# Shaping a minibinder against a Haloarcula DUF5666 protein

The starting design is a 75-residue minibinder, two helices joined by a loop, that lies against a DUF5666 domain-containing protein from Haloarcula. Every structure and binding effect described here is computed rather than measured.

Target sequence: MKRRTVLAGVVPFLQVGRWLDQLLLVNQGEIVQKRFVGIAEGETTEITVTDDDGTTVSSEHEGQLGQSPAEISPEVATSLRERYDSIRFHVTVNHHNDSPKVFGRTGTIEYQTSRTLYSGIAVGDHISFQTSLLNANSIISLSCLANEKESLQRRCRVGVEDPTAE

Starting design: MSEAEQKLARLEELSRQMRETWKQLVAVHERKVALEENNNDITDEIYAEDRRLSFRYIALFKDYVITFLQWLALQ

A model of the two together, with the target as the first chain:
């Protein structure tokens, strides 16, 4: 086997455990807003907006979203696709800023996510989550969910655990 | 084969797998764009595939970094 020139010239890594945790792209934060939007002919309609005061439903959709308008069932989503060219699910996260993060995000950022993830989280939840490697504004996975930050940090091990010594 | 040569062979294989995984991630991204252009939603299946491939890439990268540092220690 011949050595590859690229490997011989690459700068070595010095903080393996720390880099590996940061590379996992573990983000943590509190859900502060949810927005369900429809797009038709280039115009965006905010079908629902949920914050700590409750859920506001657009007048056009009053009574059409059921008893839990912050959760969108597959049936409701299918019905709305008859009216809109596309529908989108957004969650806004206020990130925990307690630990240094080389690749992590800080502050309050709005993400797009799937209907299922959108419906499974509520304003006030604390989440540990991963974004797409190709789109940092797309949440693809929740690794943990808790009702407060300390519970999340106690029960969720990704991104806050000591590196395994070897 | 020496231990150092074994590590370099492992690094080469990991690099190959990372490139293949990245190609699959690009394909998932292209599916997402095509679905959006055709007024289709991005399904939970596509989010799950993005997650699977993203975690696979991270695992391969962790193995690569560890193997590289082991190779460096043999120098």
């Amino acid at each position: 086997m011949k050595r590859r020139t690229v490997l011989a010239g690459v700068v070595p890594f010095l903080q393996v455990g720390r880099w590996l945790d940061q590379l996992l792209l573990v983000n943590q934060g509190e859900i502060v807003q949810k927005r369900f939007v429809g797009i038709a002919e280039g115009e965006t309609t905010e079908i629902t907006v949920t914050d700590d005061d409750g859920t506001t439903v657009s007048s056009e959709h009053e009574g059409q979203l059921g008893q839990s308008p912050a959760e969108i069932s597959p049936e409701v989503a299918t019905s709305l696709r008859e009216r809109y060219d596309s529908i989108r699910f957004h969650v806004t996260v206020n990130h925990h800023n307690d630990s240094p993060k080389v690749f992590g995000r800080t502050g309050t950022i709005e993400y797009q996510t799937s209907r299922t993830l959108y419906s499974g989280i509520a304003v006030g939840d604390h989440i540990s989550f991963q974004t797409s490697l190709l789109n940092a504004n797309s949440i693809i996975s929740l690794s943990c969910l808790a009702n407060e930050k300390e519970s999340l940090q106690r029960r969720c091990r990704v991104g806050v655990e000591d590196p395994t010594a070897e | 084969m020496s231990e150092a040569e074994q590590k370099l062979a492992r690094l080469e294989e990991l690099s190959r797998q990372m490139r293949e995984t990245w190609k699959q991630l690009v394909a998932v991204h292209e599916r997402k764009v095509a679905l959006e252009e055709n007024n289709n939603d991005i399904t939970d299946e596509i989010y799950a595939e993005d997650r699977r491939l993203s975690f696979r890439y991270i695992a391969l990268f962790k193995d690569y970094v560890i193997t590289f540092l082991q190779w460096l220690a043999l120098q």

The binder's second helix supplies most of the interface. Its early turns rest on the target around T113 and I140, and its later turns follow a hydrophobic helical surface formed by target F13, V16, L20, L23 and L24. The first helix reaches target L134, while the connecting loop sits beside target R81 and D85.

Each design makes one substitution in the template, meaning the best binder so far, and is compared with it.

## The first helix and the target's L134 loop

Does H29Y leave the binder's affinity unchanged? No, predicted affinity increases. Histidine and tyrosine at this first-helix position both rest against target L134, and the larger tyrosine ring may cover the leucine better. Contacts also appear elsewhere: the backbone of binder N40 hydrogen-bonds to target S86, binder S54 bonds to the backbone of target L133, and binder F55 meets target E161. Y29 joins the template.

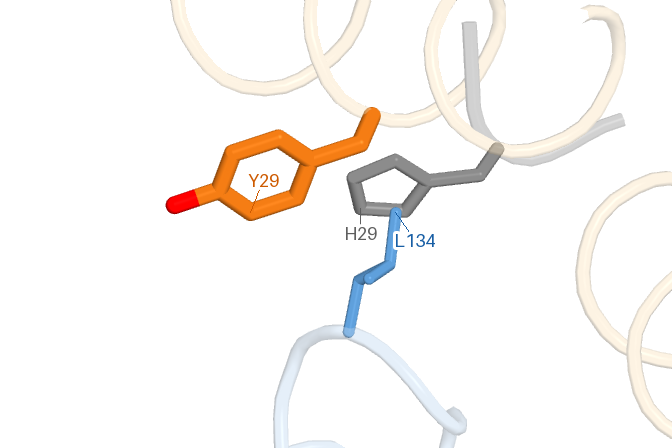
H29Y beside target L134, with the old side chain in gray, the new one in orange and the target in blue. These views use one predicted model apiece and draw its polar contacts as dashes; the discussion ignores those that don't recur across predictions.

## Along the second helix

Is the I58F variant an improvement over the template? No, it is predicted to be a large step backward. Binder I58 fits against target L24, L133 and V160, whereas the phenylalanine variant has no reliable placement on the target. The ring may be too bulky for this space as the template currently sits, and I58 stays.

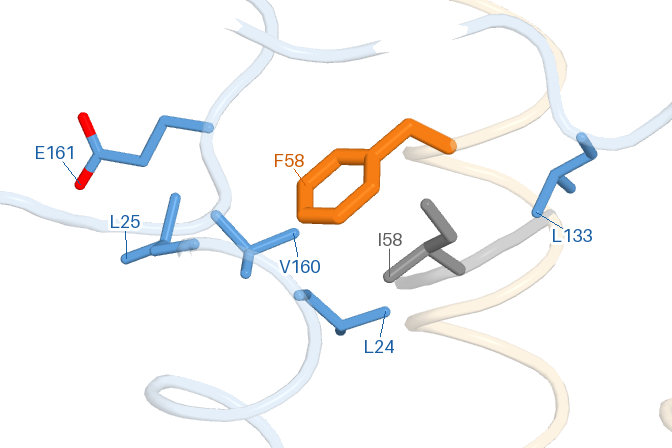
I58F overlaid on the template's pose, near target L24, L133 and V160.

What happens to binding in the K62G variant? It is expected to go down. Binder K62 lies along target L20 and forms a salt bridge with target D21, whereas glycine only grazes L20. Lysine probably suits this spot because it offers both a hydrocarbon stem and a positive tip. The template keeps it.

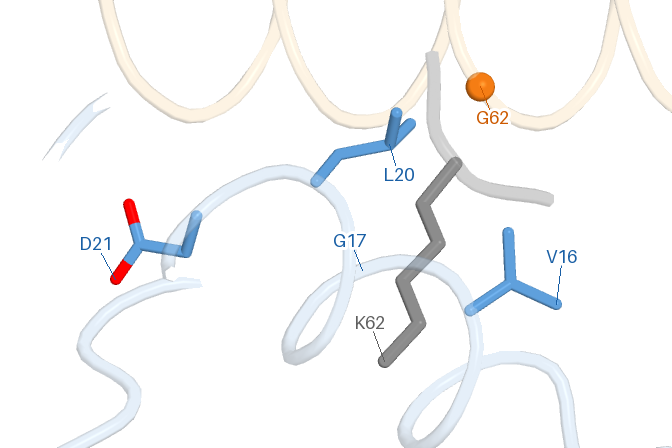
K62G with target V16, G17, L20 and D21.

If V65F goes into the binder, is the complex more or less stable? Much less stable, by prediction. Binder V65 sits against target L20, and with phenylalanine no convincing bound arrangement emerges. Both side chains are hydrophobic, so size or shape is the likelier problem. V65 stays.

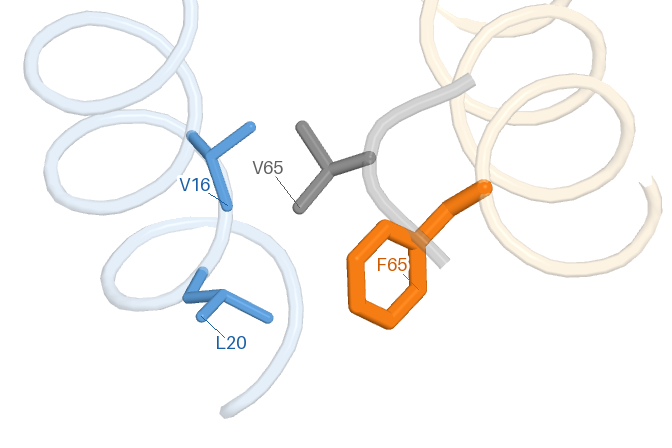
V65F next to target V16 and L20.

Would Y47R count as an affinity-maturing change? No, it sharply erodes predicted affinity. Binder Y47 hydrogen-bonds to target Q112 and the backbone of T113 while lying against target T113 and S114. The arginine variant cannot be placed with confidence. Arginine also donates hydrogen bonds, but its flexible, charged chain probably cannot replace a rigid ring holding a hydroxyl in position. Y47 is retained.

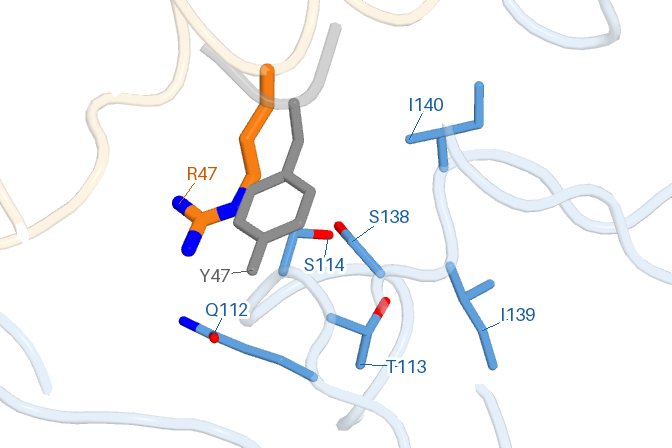
Y47R among target Q112, T113, S114 and I140.

Is binding impaired by K62A? Yes, predicted binding is severely impaired. Alanine gives up the lysine's contacts with target L20 and D21, makes no lasting ones of its own, and the binder shifts. Since alanine favors helices, the earlier glycine result is unlikely to reflect helix weakening alone, and both point to the missing lysine. The local contacts do not explain why alanine fares worse. K62 stays.

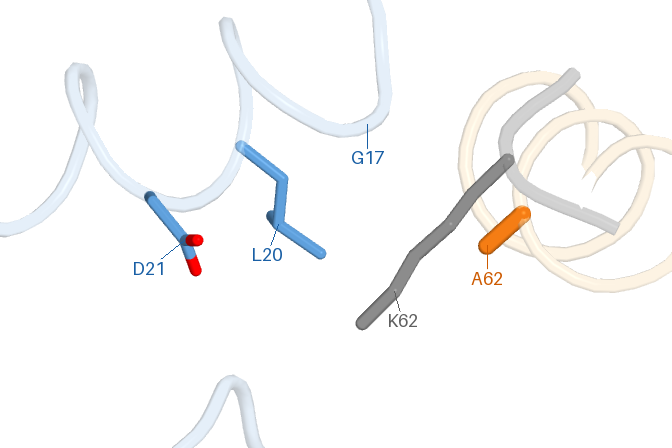
K62A facing target G17, L20 and D21.

## Around the binder's loop and the target's strands

Does R51Y leave affinity intact? No, computed affinity drops steeply. Binder R51, on the second helix, lies across target I140 and S141 and hydrogen-bonds to the I140 backbone. With tyrosine, the binder's position becomes uncertain. A stiff ring may be unable to follow the arginine's path to that strand, so the template keeps R51.

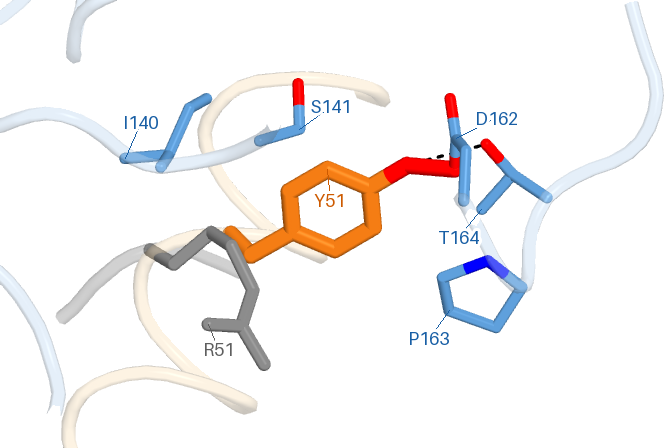
R51Y near target I140, S141 and P163.

Is the E36A variant better than the template at binding the target? No, the prediction is a major setback. Binder E36, on the first helix, only brushes target R88 and Q112, yet the alanine variant finds no dependable fit. A negative charge near the arginine may help, but such slight contacts do not explain so large a loss. E36 remains.

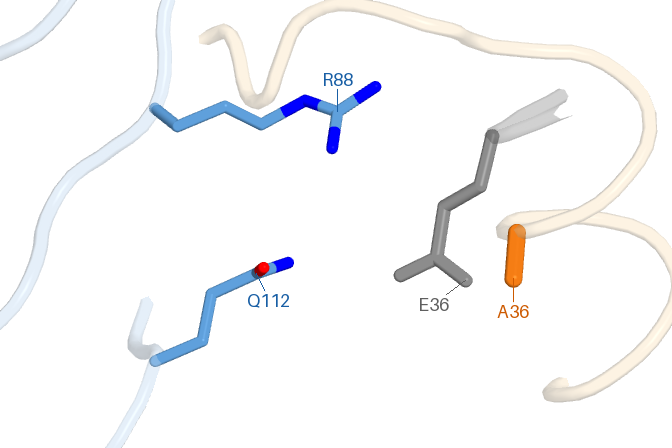
E36A overlaid on the template's pose, beside target R88 and Q112.

What happens to binding with R51V? It is predicted to fall a long way. The arginine's hold on target I140 and S141 again gives way to an ill-defined complex. Valine is short and has no side-chain hydrogen-bond donor. With both a large and a small replacement faring poorly, arginine's reach and backbone bond seem to matter, and R51 stays.

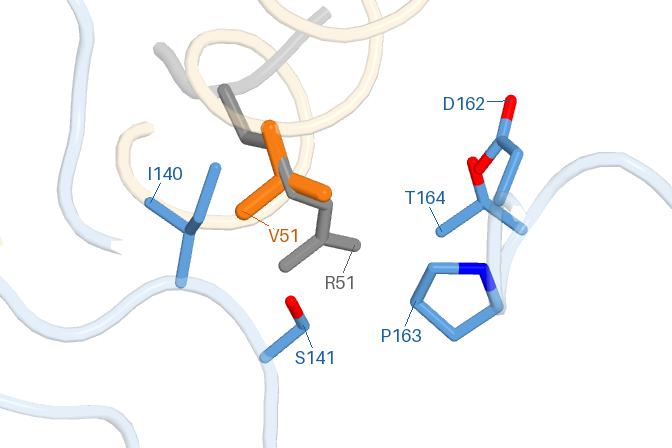
R51V with target I140, S141 and P163.

Would N40Y make the complex more or less stable? It is modelled as about equally stable. Binder N40, in the loop, uses its backbone to hydrogen-bond to target S86 and R88. Tyrosine keeps the R88 bond, and neighboring binder N39 takes over the one to S86. Reliance on the backbone probably explains this tolerance. With no clear gain, the template keeps N40.

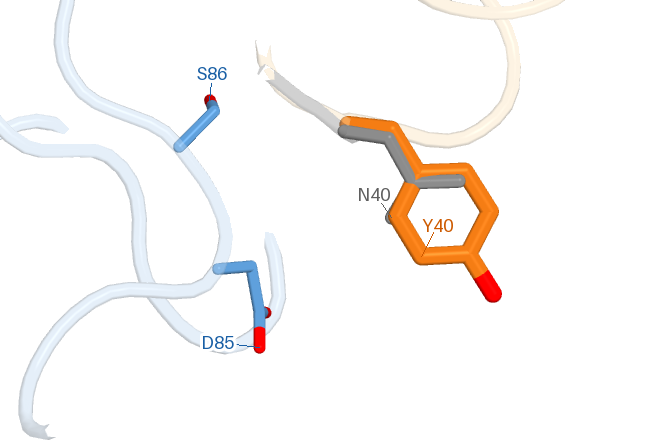
N40Y alongside target D85 and S86.

## The middle of the second helix

Does F55I mature affinity? No, it erodes computed affinity. Binder F55 spreads over target Q130, S141, E161, D162 and P163, while isoleucine only just reaches Q130. Binder D44 and R51 also lose their hydrogen bonds to the target's backbone. The broad ring may help seat this whole stretch of helix, and it is retained.

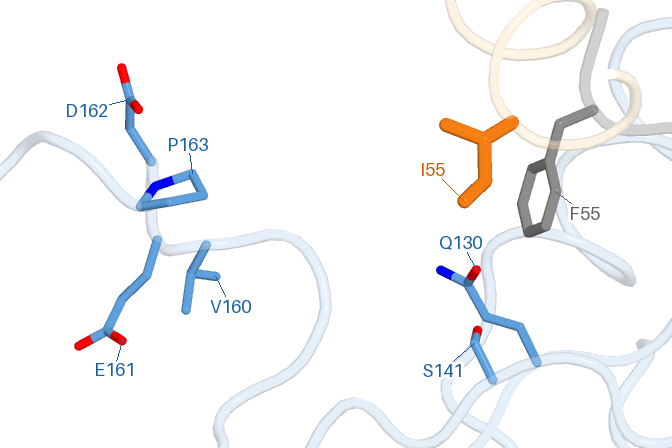
F55I among target Q130, S141, E161, D162 and P163.

Is binding impaired by S54F? Not at all; it is predicted to be enhanced. Binder S54 touches target L133 and hydrogen-bonds to its backbone. Phenylalanine surrenders that bond but settles against target Q130, L133 and I140. The added nonpolar burial appears to outweigh both the missing bond and the contacts lost elsewhere, between binder L25 and target L133 and between binder F55 and target E161 and D162. F54 joins Y29 in the template.

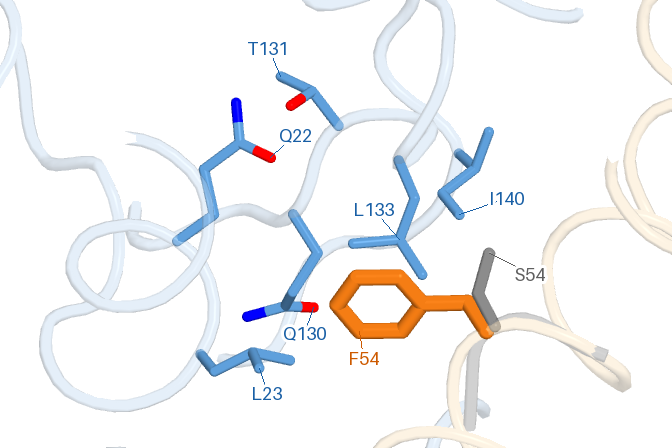
S54F near target Q130, L133 and I140, with the previous binder overlaid on the new pose.

## Near the target's N-terminal region

Does L8I leave affinity intact? Yes, predicted affinity is intact. Neither leucine nor isoleucine at this early first-helix position makes a persistent contact with the target, which fits a neutral result. The template keeps L8.

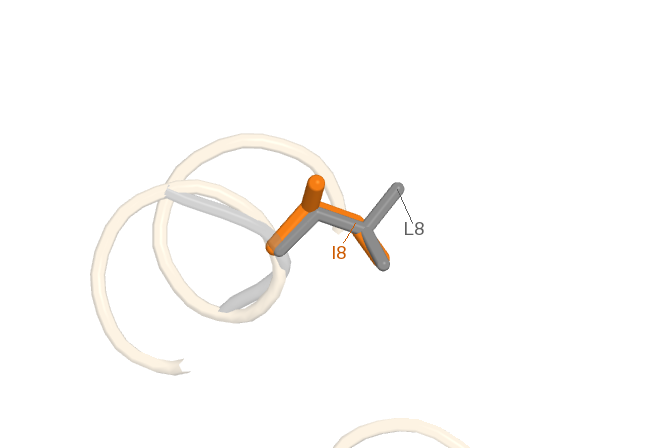
L8I with the template overlaid on the variant's pose and no target residue close enough to draw.

Is the Y64F variant an improvement over the template? No, it is computed to be far worse. Binder Y64, on the second helix, touches target L7 in the starting design but has no consistent partner in the current template. Even so, removing its hydroxyl leaves the binder without a trustworthy placement. The contacts do not account for this, and Y64 stays.

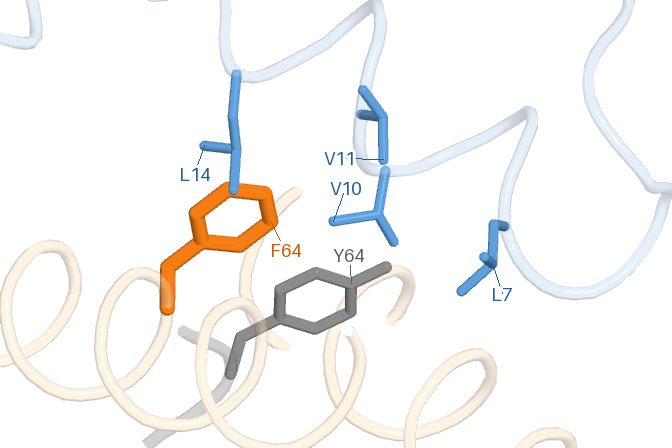
Y64F overlaid on the template's pose, near target L7, V10, V11 and L14.

What happens to binding when I58F is made in the current template? It is expected to go up. Here binder I58 has no stable contact with the target, whereas F58 reaches target D21, L23 and L24, and binder F55 also gains contact with L24. The same substitution is strongly unfavorable in the earlier template, which differs only at position 54. F54 may therefore seat the helix in a way that leaves room for the larger side chain. F58 is carried forward.

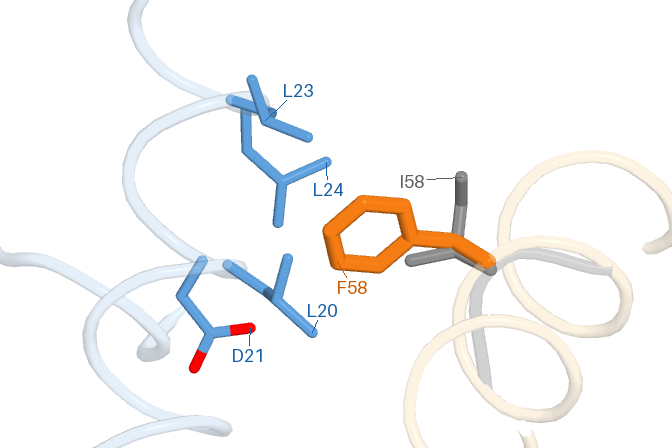
I58F beside target L20, D21, L23 and L24, with the previous binder overlaid on the new pose.

If L74Q goes into the binder, is the complex more or less stable? About equally stable, according to the prediction. The position lies at the end of the second helix, where neither leucine nor the polar glutamine keeps in touch with the target. L74 is retained.

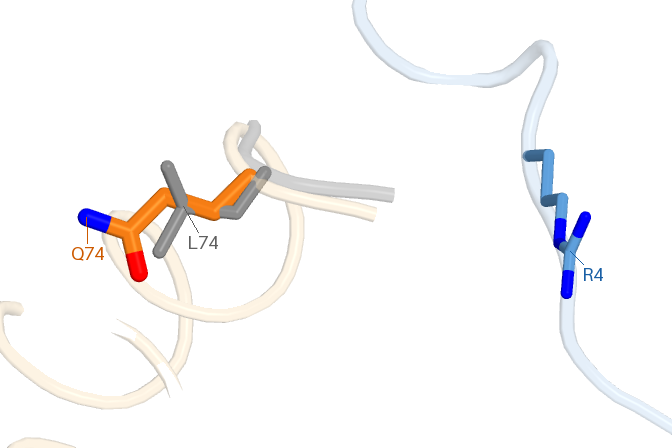
L74Q near target R4.

## The whole interface

The best design carries H29Y, S54F and I58F. It is predicted to bind far better than the starting design, and its interface is modelled with confidence.

Best design: MSEAEQKLARLEELSRQMRETWKQLVAVYERKVALEENNNDITDEIYAEDRRLFFRYFALFKDYVITFLQWLALQ

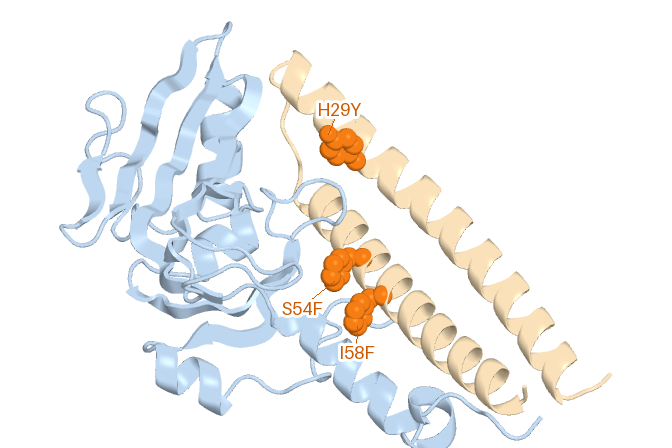
The final complex, with the target in pale blue, the binder in pale orange and the side chains from H29Y, S54F and I58F as orange spheres.

## What this target wants from a binder

The predictions favor an aromatic center on the binder's second helix. F54, F55 and F58 together cover target L23, L24, L133 and I140, while binder Y29 lies against target L134. These positions are best judged together, since phenylalanine at 58 helps with F54 present and hurts with S54.

Around that center, they favor side chains that combine packing with a polar bond: binder Y47 at target Q112 and T113, binder R51 at target I140, and binder K62 at target L20 and D21. Binder position 65 does better with compact valine than with a ring. Binder D41, D44 and D50 hold polar contacts with target R81, T116 and S132, respectively, although no substitution tests them.

The predictions argue against replacing binder Y47 or R51, shortening K62 or trading away the F55 ring. They show tolerance for the substitutions tried at binder positions 8, 40 and 74. Sparse contact alone does not make a residue safe to change, however: binder E36 and Y64 hardly engage the target, yet the predictions strongly favor keeping both.